A proline sits in a surface loop of the target, a ketosteroid isomerase-like protein from Actinomycetes, with an arginine close by on either side. Against this loop lies our starting design, a helical minibinder of 82 residues.

Target sequence: MVRAFKTAWAAKDIDALLGLLDPDATAIADGGGLAVAFLHPIEGGEPIARAWVDIANRAPRNMTFLERTVNGQPGLVAQLDGVTVTVFAFEVVGDRIRHIWVVRNPEKLRPWTTG

Starting binder sequence: SGEVKKIFDELVEKYRKGEYKSIKDFVRDLFKRLPDHHREAVVLLAEAFKDDAEKSRDAADALVAVLKEFGLPAREYIIIFL

Modelled complex:
Amino acid sequence: MVRAFKTAWAAKDIDALLGLLDPDATAIADGGGLAVAFLHPIEGGEPIARAWVDIANRAPRNMTFLERTVNGQPGLVAQLDGVTVTVFAFEVVGDRIRHIWVVRNPEKLRPWTTG
Amino acid sequence: SGEVKKIFDELVEKYRKGEYKSIKDFVRDLFKRLPDHHREAVVLLAEAFKDDAEKSRDAADALVAVLKEFGLPAREYIIIFL
Repeated sequence: MVRAFKTAWAAKDIDALLGLLDPDATAIADGGGLAVAFLHPIEGGEPIARAWVDIANRAPRNMTFLERTVNGQPGLVAQLDGVTVTVFAFEVVGDRIRHIWVVRNPEKLRPWTTG
Repeated sequence: SGEVKKIFDELVEKYRKGEYKSIKDFVRDLFKRLPDHHREAVVLLAEAFKDDAEKSRDAADALVAVLKEFGLPAREYIIIFL
């Protein structure tokens, strides 16, 4: 599931992303405050798919996305020069992603970075 | 922040008029002009290009390069773009 999501996201393929997302899926970010996009919960599979394509369009070209175990489940991390800057946790119900949690808070990211 | 916004608006206008050779030169000048307000400068930078994905990505690339030049940690600033 998460590998398919990463592939669809990298291709900026809205239809593929929609096929993986529950129509009523939600996405929540915890690094609020000064961030420009995705400051509030996103509700619905289509708004989520579009938001993820927007992230892919804004990300620096040398940022990489890697599959990692997050809280004992398959997840993704974004890295810049080998340093994790974002963690994505997924809840899958049946064959669809129901919830996505985006961890950007530096204190919550300490387990994912050196130190 | 009103003074930071005023300086940012002056410099981004110069960029839009083509007075910088590159977006990196604009971001570098921004960091030089706002040495005590880099986080707020990055917020304004992200806001200025949020509706143009290609320019937003170019700004993000420039930001990464300038952060390295200034010896600043990319993590604390680049997440503002995401």

The proline is the target's Pro60, and the arginines are Arg58 and Arg61. Each variant below alters the binder and is compared with the working design, the best one so far. Every structure and binding outcome here is computed, not measured.

## Variant 1: A46L and L82I

Q: The binder's Ala46, in helix 3, rests on the target's Val36. Its terminal Leu82 touches target Ala59 and Met63 and makes a backbone hydrogen bond to Arg58. If A46L and L82I were made, would binding suffer?

A: Yes, predicted binding suffers, and the starting design stays. The variant has no reliable placement on the target. Extra bulk at 46 or altered branching at 82 may spoil the fit, but the two cannot be separated.

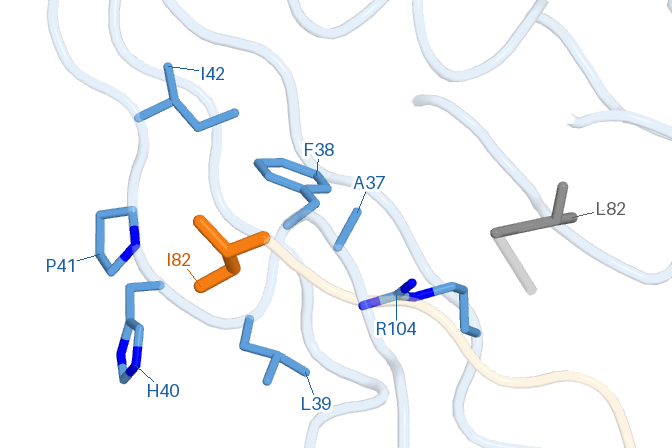
L82I overlaid on the earlier pose near target Phe38, His40 and Arg104, with the old side chain gray, the new one orange and target residues blue. These views use one predicted model apiece and draw its polar contacts as dashes; the text goes by what most predictions agree on, which may be fewer bonds.

## Variant 2: I80W

Q: Binder Ile80, in helix 5, only grazes the target's Leu34 and Val36. Is the I80W variant worse at binding than the working design?

A: No, the two are predicted to be comparable. Tryptophan settles against target Leu34, and binder Ile79 gains a backbone hydrogen bond to target Arg104. These contacts bring no clear advantage, so isoleucine stays.

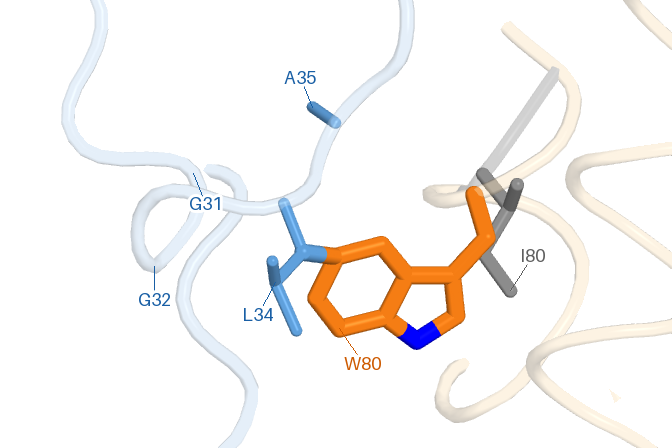
I80W beside target Gly31, Gly32, Leu34 and Ala35.

## Variant 3: R57I and D61Q

Q: In binder helix 4, Arg57 hydrogen-bonds to the target backbone at Ala56 and Ala59, though it lies near the like charges of Lys12 and Arg61. Binder Asp61 forms a salt bridge with that same Arg61. Would the R57I and D61Q variant bind less well than the working design?

A: Yes, it is expected to bind less well, and it is dropped. No dependable complex emerges. Losing the salt bridge and the arginine's hydrogen bonds plausibly costs more than easing the repulsion gains.

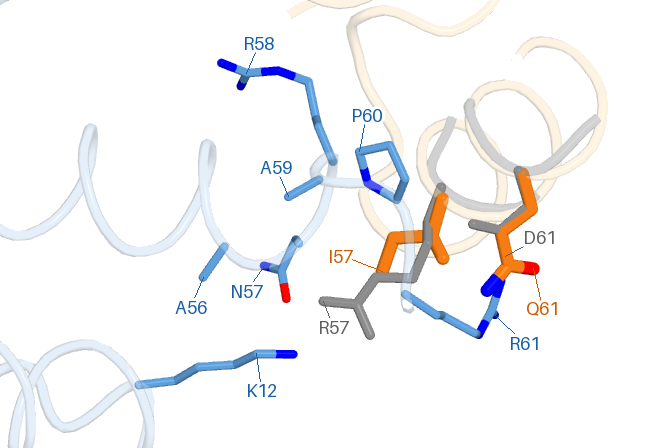
R57I and D61Q overlaid on the earlier pose, with target Lys12, Ala56, Ala59 and Arg61.

## Variant 4: I79Y and F81D

Q: In binder helix 5, Ile79 leans on the target's Val85, and the Phe81 backbone hydrogen-bonds to target Arg58. Would binding suffer with I79Y and F81D?

A: Yes, modelled binding weakens, and neither is kept. The binder's position becomes uncertain. Tyrosine may be too large here, or replacing a hydrophobic ring with a charge may unsettle the helix.

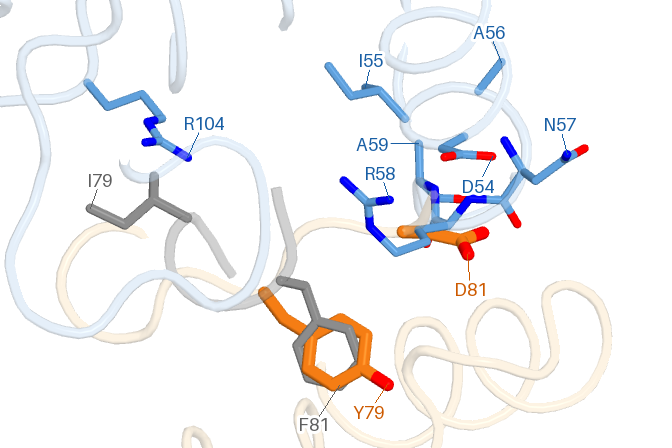
I79Y and F81D on the earlier pose, near target Ile55, Arg58 and Arg104.

## Variant 5: L82F

Q: The binder's Leu82 lies against target Ala59 and Met63, its backbone bonded to Arg58. Is the L82F variant a worse binder than the working design?

A: No, it is predicted to be better, and it becomes the working design. Phe82 reaches target Ile55, Ala59, Pro60 and Met63, and its backbone now bonds to Arg104. Elsewhere, binder Lys50 gains a backbone hydrogen bond to target Arg58, while binder Ala53 leaves target Asn57. The broad ring probably covers this largely nonpolar patch more fully than leucine can.

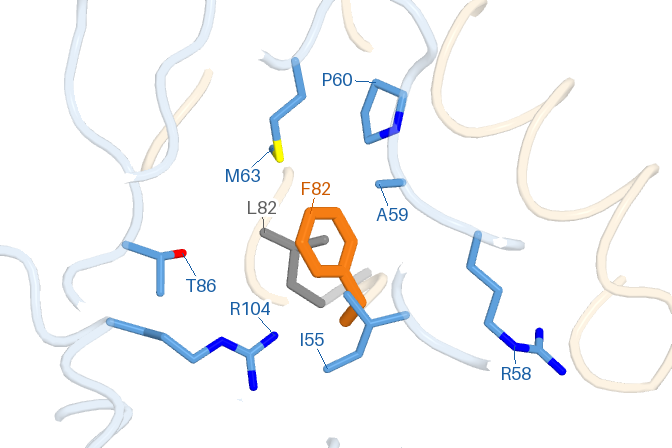
L82F among target Ile55, Ala59, Pro60, Met63 and Arg104.

## Variant 6: F82Q

Q: Binder Phe82 now spans the target patch formed by Ile55, Ala59, Pro60 and Met63. Would the F82Q variant bind less well?

A: Yes, far less well in the prediction, so Phe82 stays. No trustworthy binding arrangement is found. Glutamine's polar amide is presumably a poor substitute for a ring among these hydrophobic side chains.

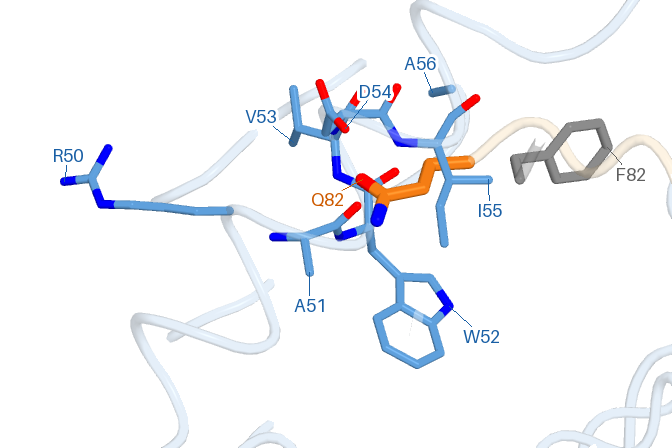
F82Q overlaid on the earlier pose, with target Trp52, Ile55 and Ala56.

## Variant 7: K50A and S56Y

Q: The binder's Lys50, in a loop, bonds through its backbone to target Arg58, which binder Ser56 in helix 4 just brushes. If K50A and S56Y were made, would binding suffer?

A: Yes, predicted binding suffers badly, and the pair is discarded. The complex is too uncertain for contacts to explain why, and neither substitution can be blamed individually.

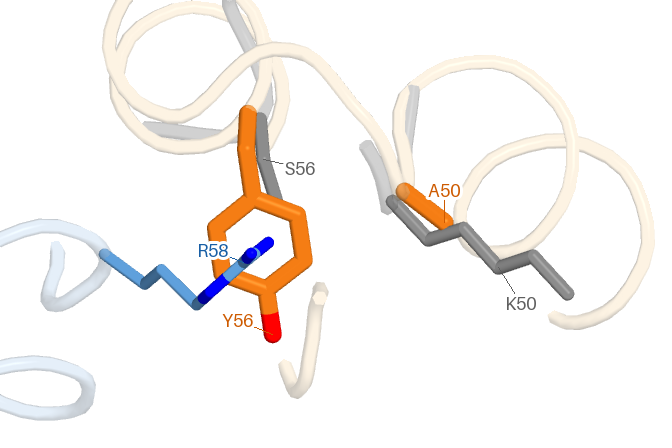
S56Y and K50A on the earlier pose, beside target Arg58.

## Variant 8: E76W

Q: Binder Glu76, in helix 5, makes glancing contact with the target's Pro106. Is the E76W variant worse at binding than the working design?

A: Yes, it is computed to be worse, and glutamate remains. Aromatic rings often stack well on proline, but this variant finds no convincing placement. A partly exposed position may simply suit a water-loving side chain better.

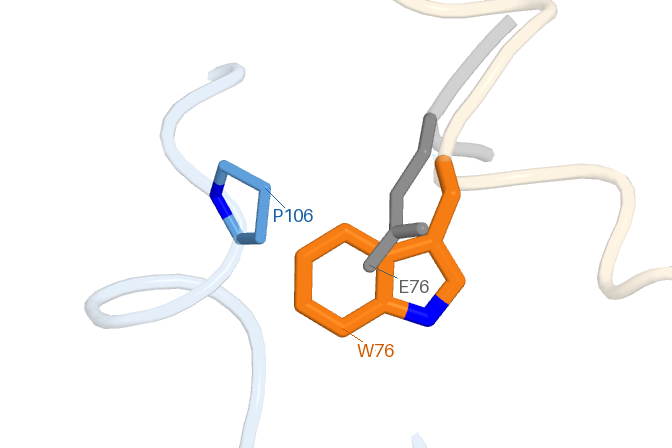
E76W next to target Pro106.

## Variant 9: R39I and R57K

Q: Two binder arginines hydrogen-bond to the target's backbone: Arg39, in helix 3, at Leu34, and Arg57 at Ala59. The latter also lies along target Asn57, Arg58 and Arg61. Would the R39I and R57K variant bind less well?

A: Yes, it is predicted to bind far less well, and both arginines stay. Its position is unresolved. Isoleucine's side chain cannot hydrogen-bond, and lysine keeps the charge without arginine's flat, branched tip, so either change could remove an anchor.

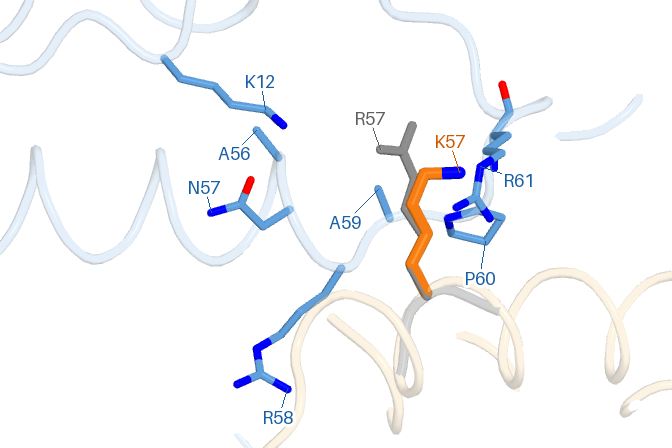
R57K overlaid on the earlier pose, with target Lys12, Arg58, Ala59 and Arg61.

## Variant 10: A53I

Q: The binder's Ala53, in helix 4, sits against target Arg58. Would A53I hurt binding?

A: Yes, modelled binding declines, so alanine is retained. Isoleucine contacts target Asn57 instead, and the binder shifts on the target. This suggests that the helix approaches too closely here to accommodate a bulky, branched side chain.

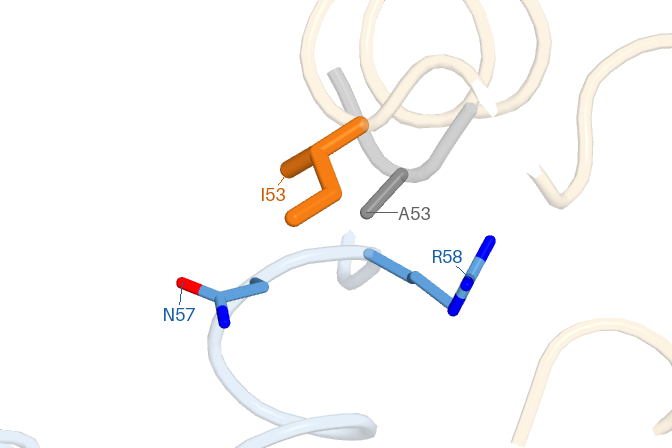
A53I beside target Asn57 and Arg58.

## Variant 11: K50A and I79G

Q: Binder Lys50 has its backbone bond to target Arg58, and binder Ile79 now presses on target Gly31, Leu34, Ala35 and Arg104. Is the K50A and I79G variant worse than the working design?

A: No, its predicted binding is far better, and both substitutions carry forward. Ala50 keeps the backbone bond, while Gly79 only skims target Ala35 and Arg104. Binder Val43 gains contact with target Leu34 and Val36, and binder Ala46 also meets Val36. In exchange, binder Ile78 loses target Pro60, and binder Phe82 loses target Met63.

Removing bulk at 79 may let helix 3 settle onto the target's hydrophobic loop, although neither substitution is tested alone.

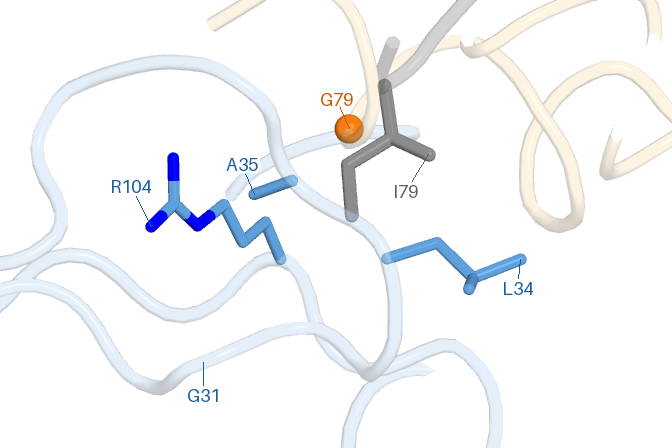
I79G with target Gly31, Leu34, Ala35 and Arg104.

## Variant 12: A53T and R57Y

Q: The binder's Ala53 and Arg57 both touch target Arg58, and Arg57 also meets target Arg61 and bonds to the Ala59 backbone. Would the A53T and R57Y variant bind less well?

A: Yes, far less well by prediction, and it is set aside. No clear binding mode appears. Threonine branches as isoleucine does and may crowd position 53, while tyrosine is unlikely to reproduce arginine's hydrogen-bonding geometry.

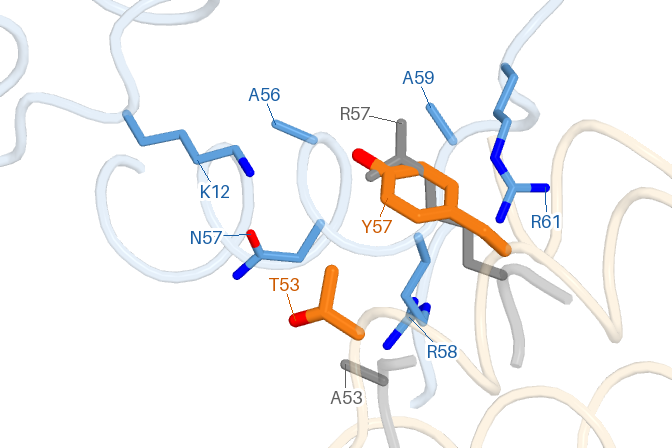
R57Y and A53T near target Lys12, Arg58, Ala59 and Arg61.

## Variant 13: E47Y

Q: Binder Glu47, in helix 3, rests against the target's Val36. If E47Y were made, would binding suffer?

A: Yes, computed binding falls sharply, so Glu47 stays. Tyrosine hardly reaches Val36. Binder Arg39 loses its packing against target Leu34, and binder Phe82 trades target Arg58 for Met63. The ring seems to fit poorly and disturb contacts well beyond its own position.

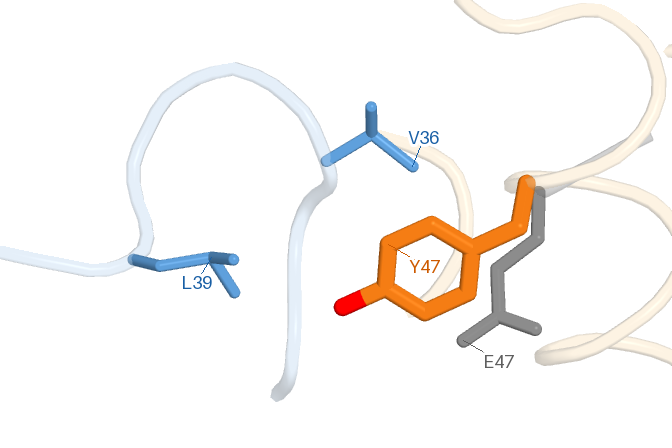
E47Y beside target Val36 and Leu39.

## Variant 14: V64L and F82Q

Q: The binder's Val64, in helix 4, nestles against target Pro60 and Leu80. Its Phe82 covers target Arg58, Ala59 and Pro60. Is the V64L and F82Q variant a worse binder?

A: Yes, it is predicted to be far worse, and neither change is adopted. The binder cannot be placed with confidence. F82Q is damaging by itself in variant 6 and could account for this, so we learn little about leucine at 64.

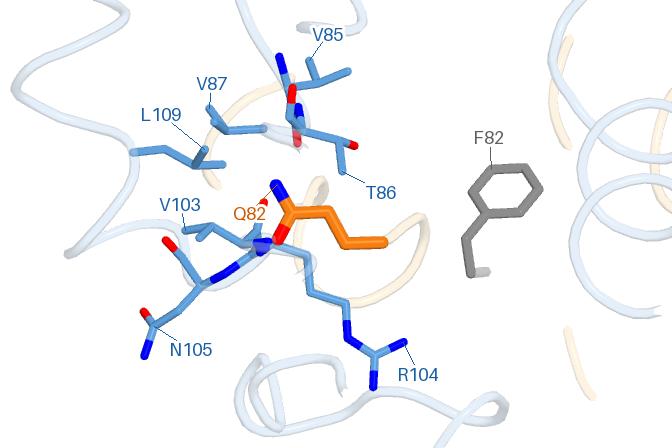
F82Q on the earlier pose, near target Val85, Thr86 and Arg104.

## Variant 15: V42A and S56Y

Q: Binder Val42, in helix 3, has no consistent target contact, and binder Ser56 lightly touches target Arg58. Would the V42A and S56Y variant bind less well than the working design?

A: No, it is expected to bind better, and it becomes the working design. Tyr56 lies against target Arg58, while Ala42 still makes no steady contact. An aromatic ring beside arginine suggests a cation–π interaction, though V42A could contribute by adjusting the binder's own packing. S56Y also appears in the unsuccessful variant 7, so its value seems to depend on the surrounding sequence.

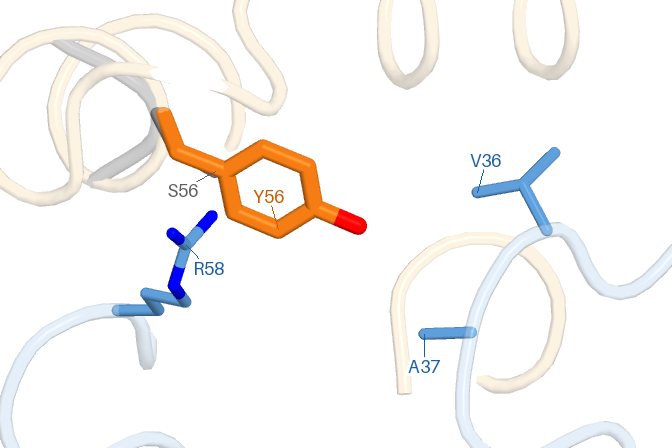
S56Y with target Val36, Ala37 and Arg58.

## Variant 16: F82D

Q: The binder's Phe82 still covers target Arg58, Ala59 and Pro60, with its backbone bonded to Arg104. Would binding suffer with F82D?

A: Yes, predicted binding suffers greatly, and phenylalanine stays. No reliable complex forms in the model. Aspartate could in principle pair with the nearby arginines, but, as with glutamine, losing the nonpolar surface appears to matter more.

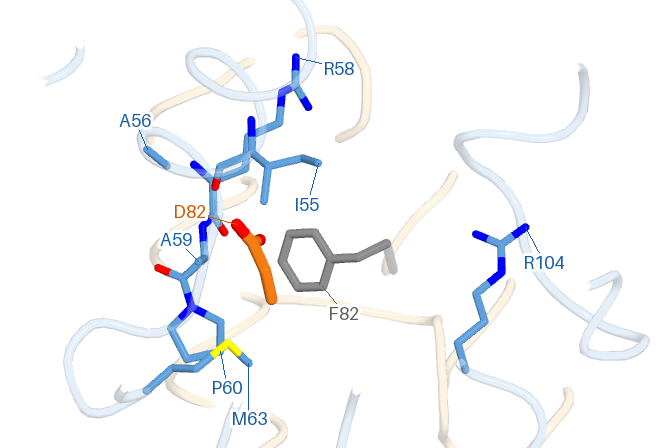
F82D overlaid on the earlier pose, among target Arg58, Ala59, Pro60 and Arg104.

## Variant 17: I80W

Q: Binder Ile80 now sits against target Leu34 and shares a backbone-to-backbone hydrogen bond with Val36. Is the I80W variant worse than this working design?

A: Yes, its modelled binding is far worse, so Ile80 remains. Tryptophan still touches Leu34, but the backbone bond disappears, and binder Val43, Ala46 and Glu47 all lose target Val36. A new contact between binder Phe82 and target Ile55 does not make up for it. The same substitution is neutral in variant 2, which suggests that the interface has since become too snug for it.

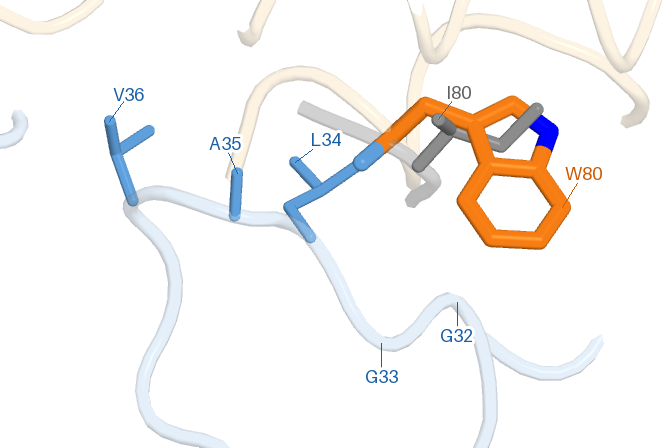
I80W beside target Leu34, Ala35 and Val36.

## Variant 18: V43E

Q: The binder's Val43, in helix 3, contacts both Leu34 and Val36 of the target. Would the V43E variant bind less well?

A: Yes, it is predicted to bind less well, and valine is kept. Glutamate holds only Leu34. Binder Arg39 loses that leucine, and binder Ala46 and Glu47 lose target Val36, although binder Ile80 gains a backbone bond with target Ala35. A charge facing two hydrophobic side chains probably loosens helix 3 from the loop.

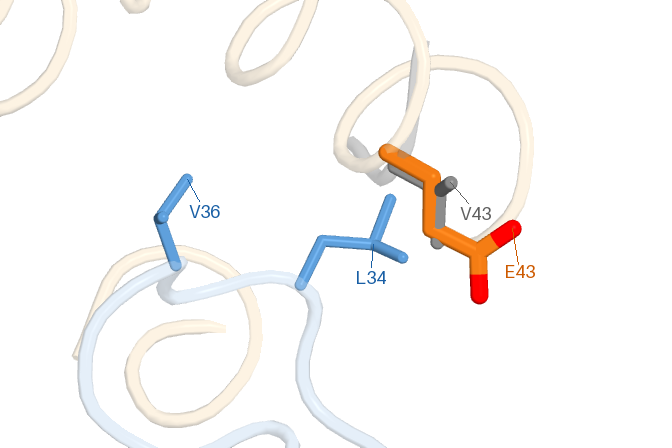
V43E next to target Leu34 and Val36.

## What this target wants

The best design overall is variant 15, which carries V42A, K50A, S56Y, I79G and L82F. It is predicted to bind far better than the starting design, with a confidently modelled interface.

Final binder sequence: SGEVKKIFDELVEKYRKGEYKSIKDFVRDLFKRLPDHHREAAVLLAEAFADDAEKYRDAADALVAVLKEFGLPAREYIGIFF

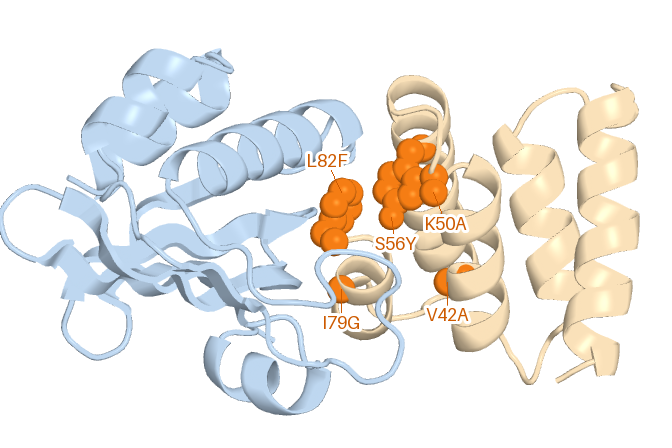
The whole final complex, with the target pale blue, the binder pale orange and side chains that differ from the start as orange spheres.

Around the target's Pro60, the predictions favor nonpolar cover from binder Ala60, Val64 and Phe82. The evidence is clearest at 82, where phenylalanine beats leucine, and glutamine or aspartate does far worse.

Beside target Arg58, the favored binder has a small Ala53, an aromatic Tyr56 and a backbone hydrogen bond from Ala50. Its Arg57 bonds to the target backbone, and every variant replacing it fares worse, though always with a second substitution present. Binder Asp58 and Asp61 form salt bridges with target Arg61, as binder Lys68 does with target Asp81, but none is tested in isolation.

At the target's Leu34 and Val36, the predictions favor a close fit: modest hydrophobic side chains at binder positions 43, 46 and 80, flanked by Arg39 and Glu47, with Gly79 apparently leaving room. They argue against a negative charge at 43, a polar side chain at 82, added bulk at 53, and large rings at 47, 76 or, once the fit is close, 80.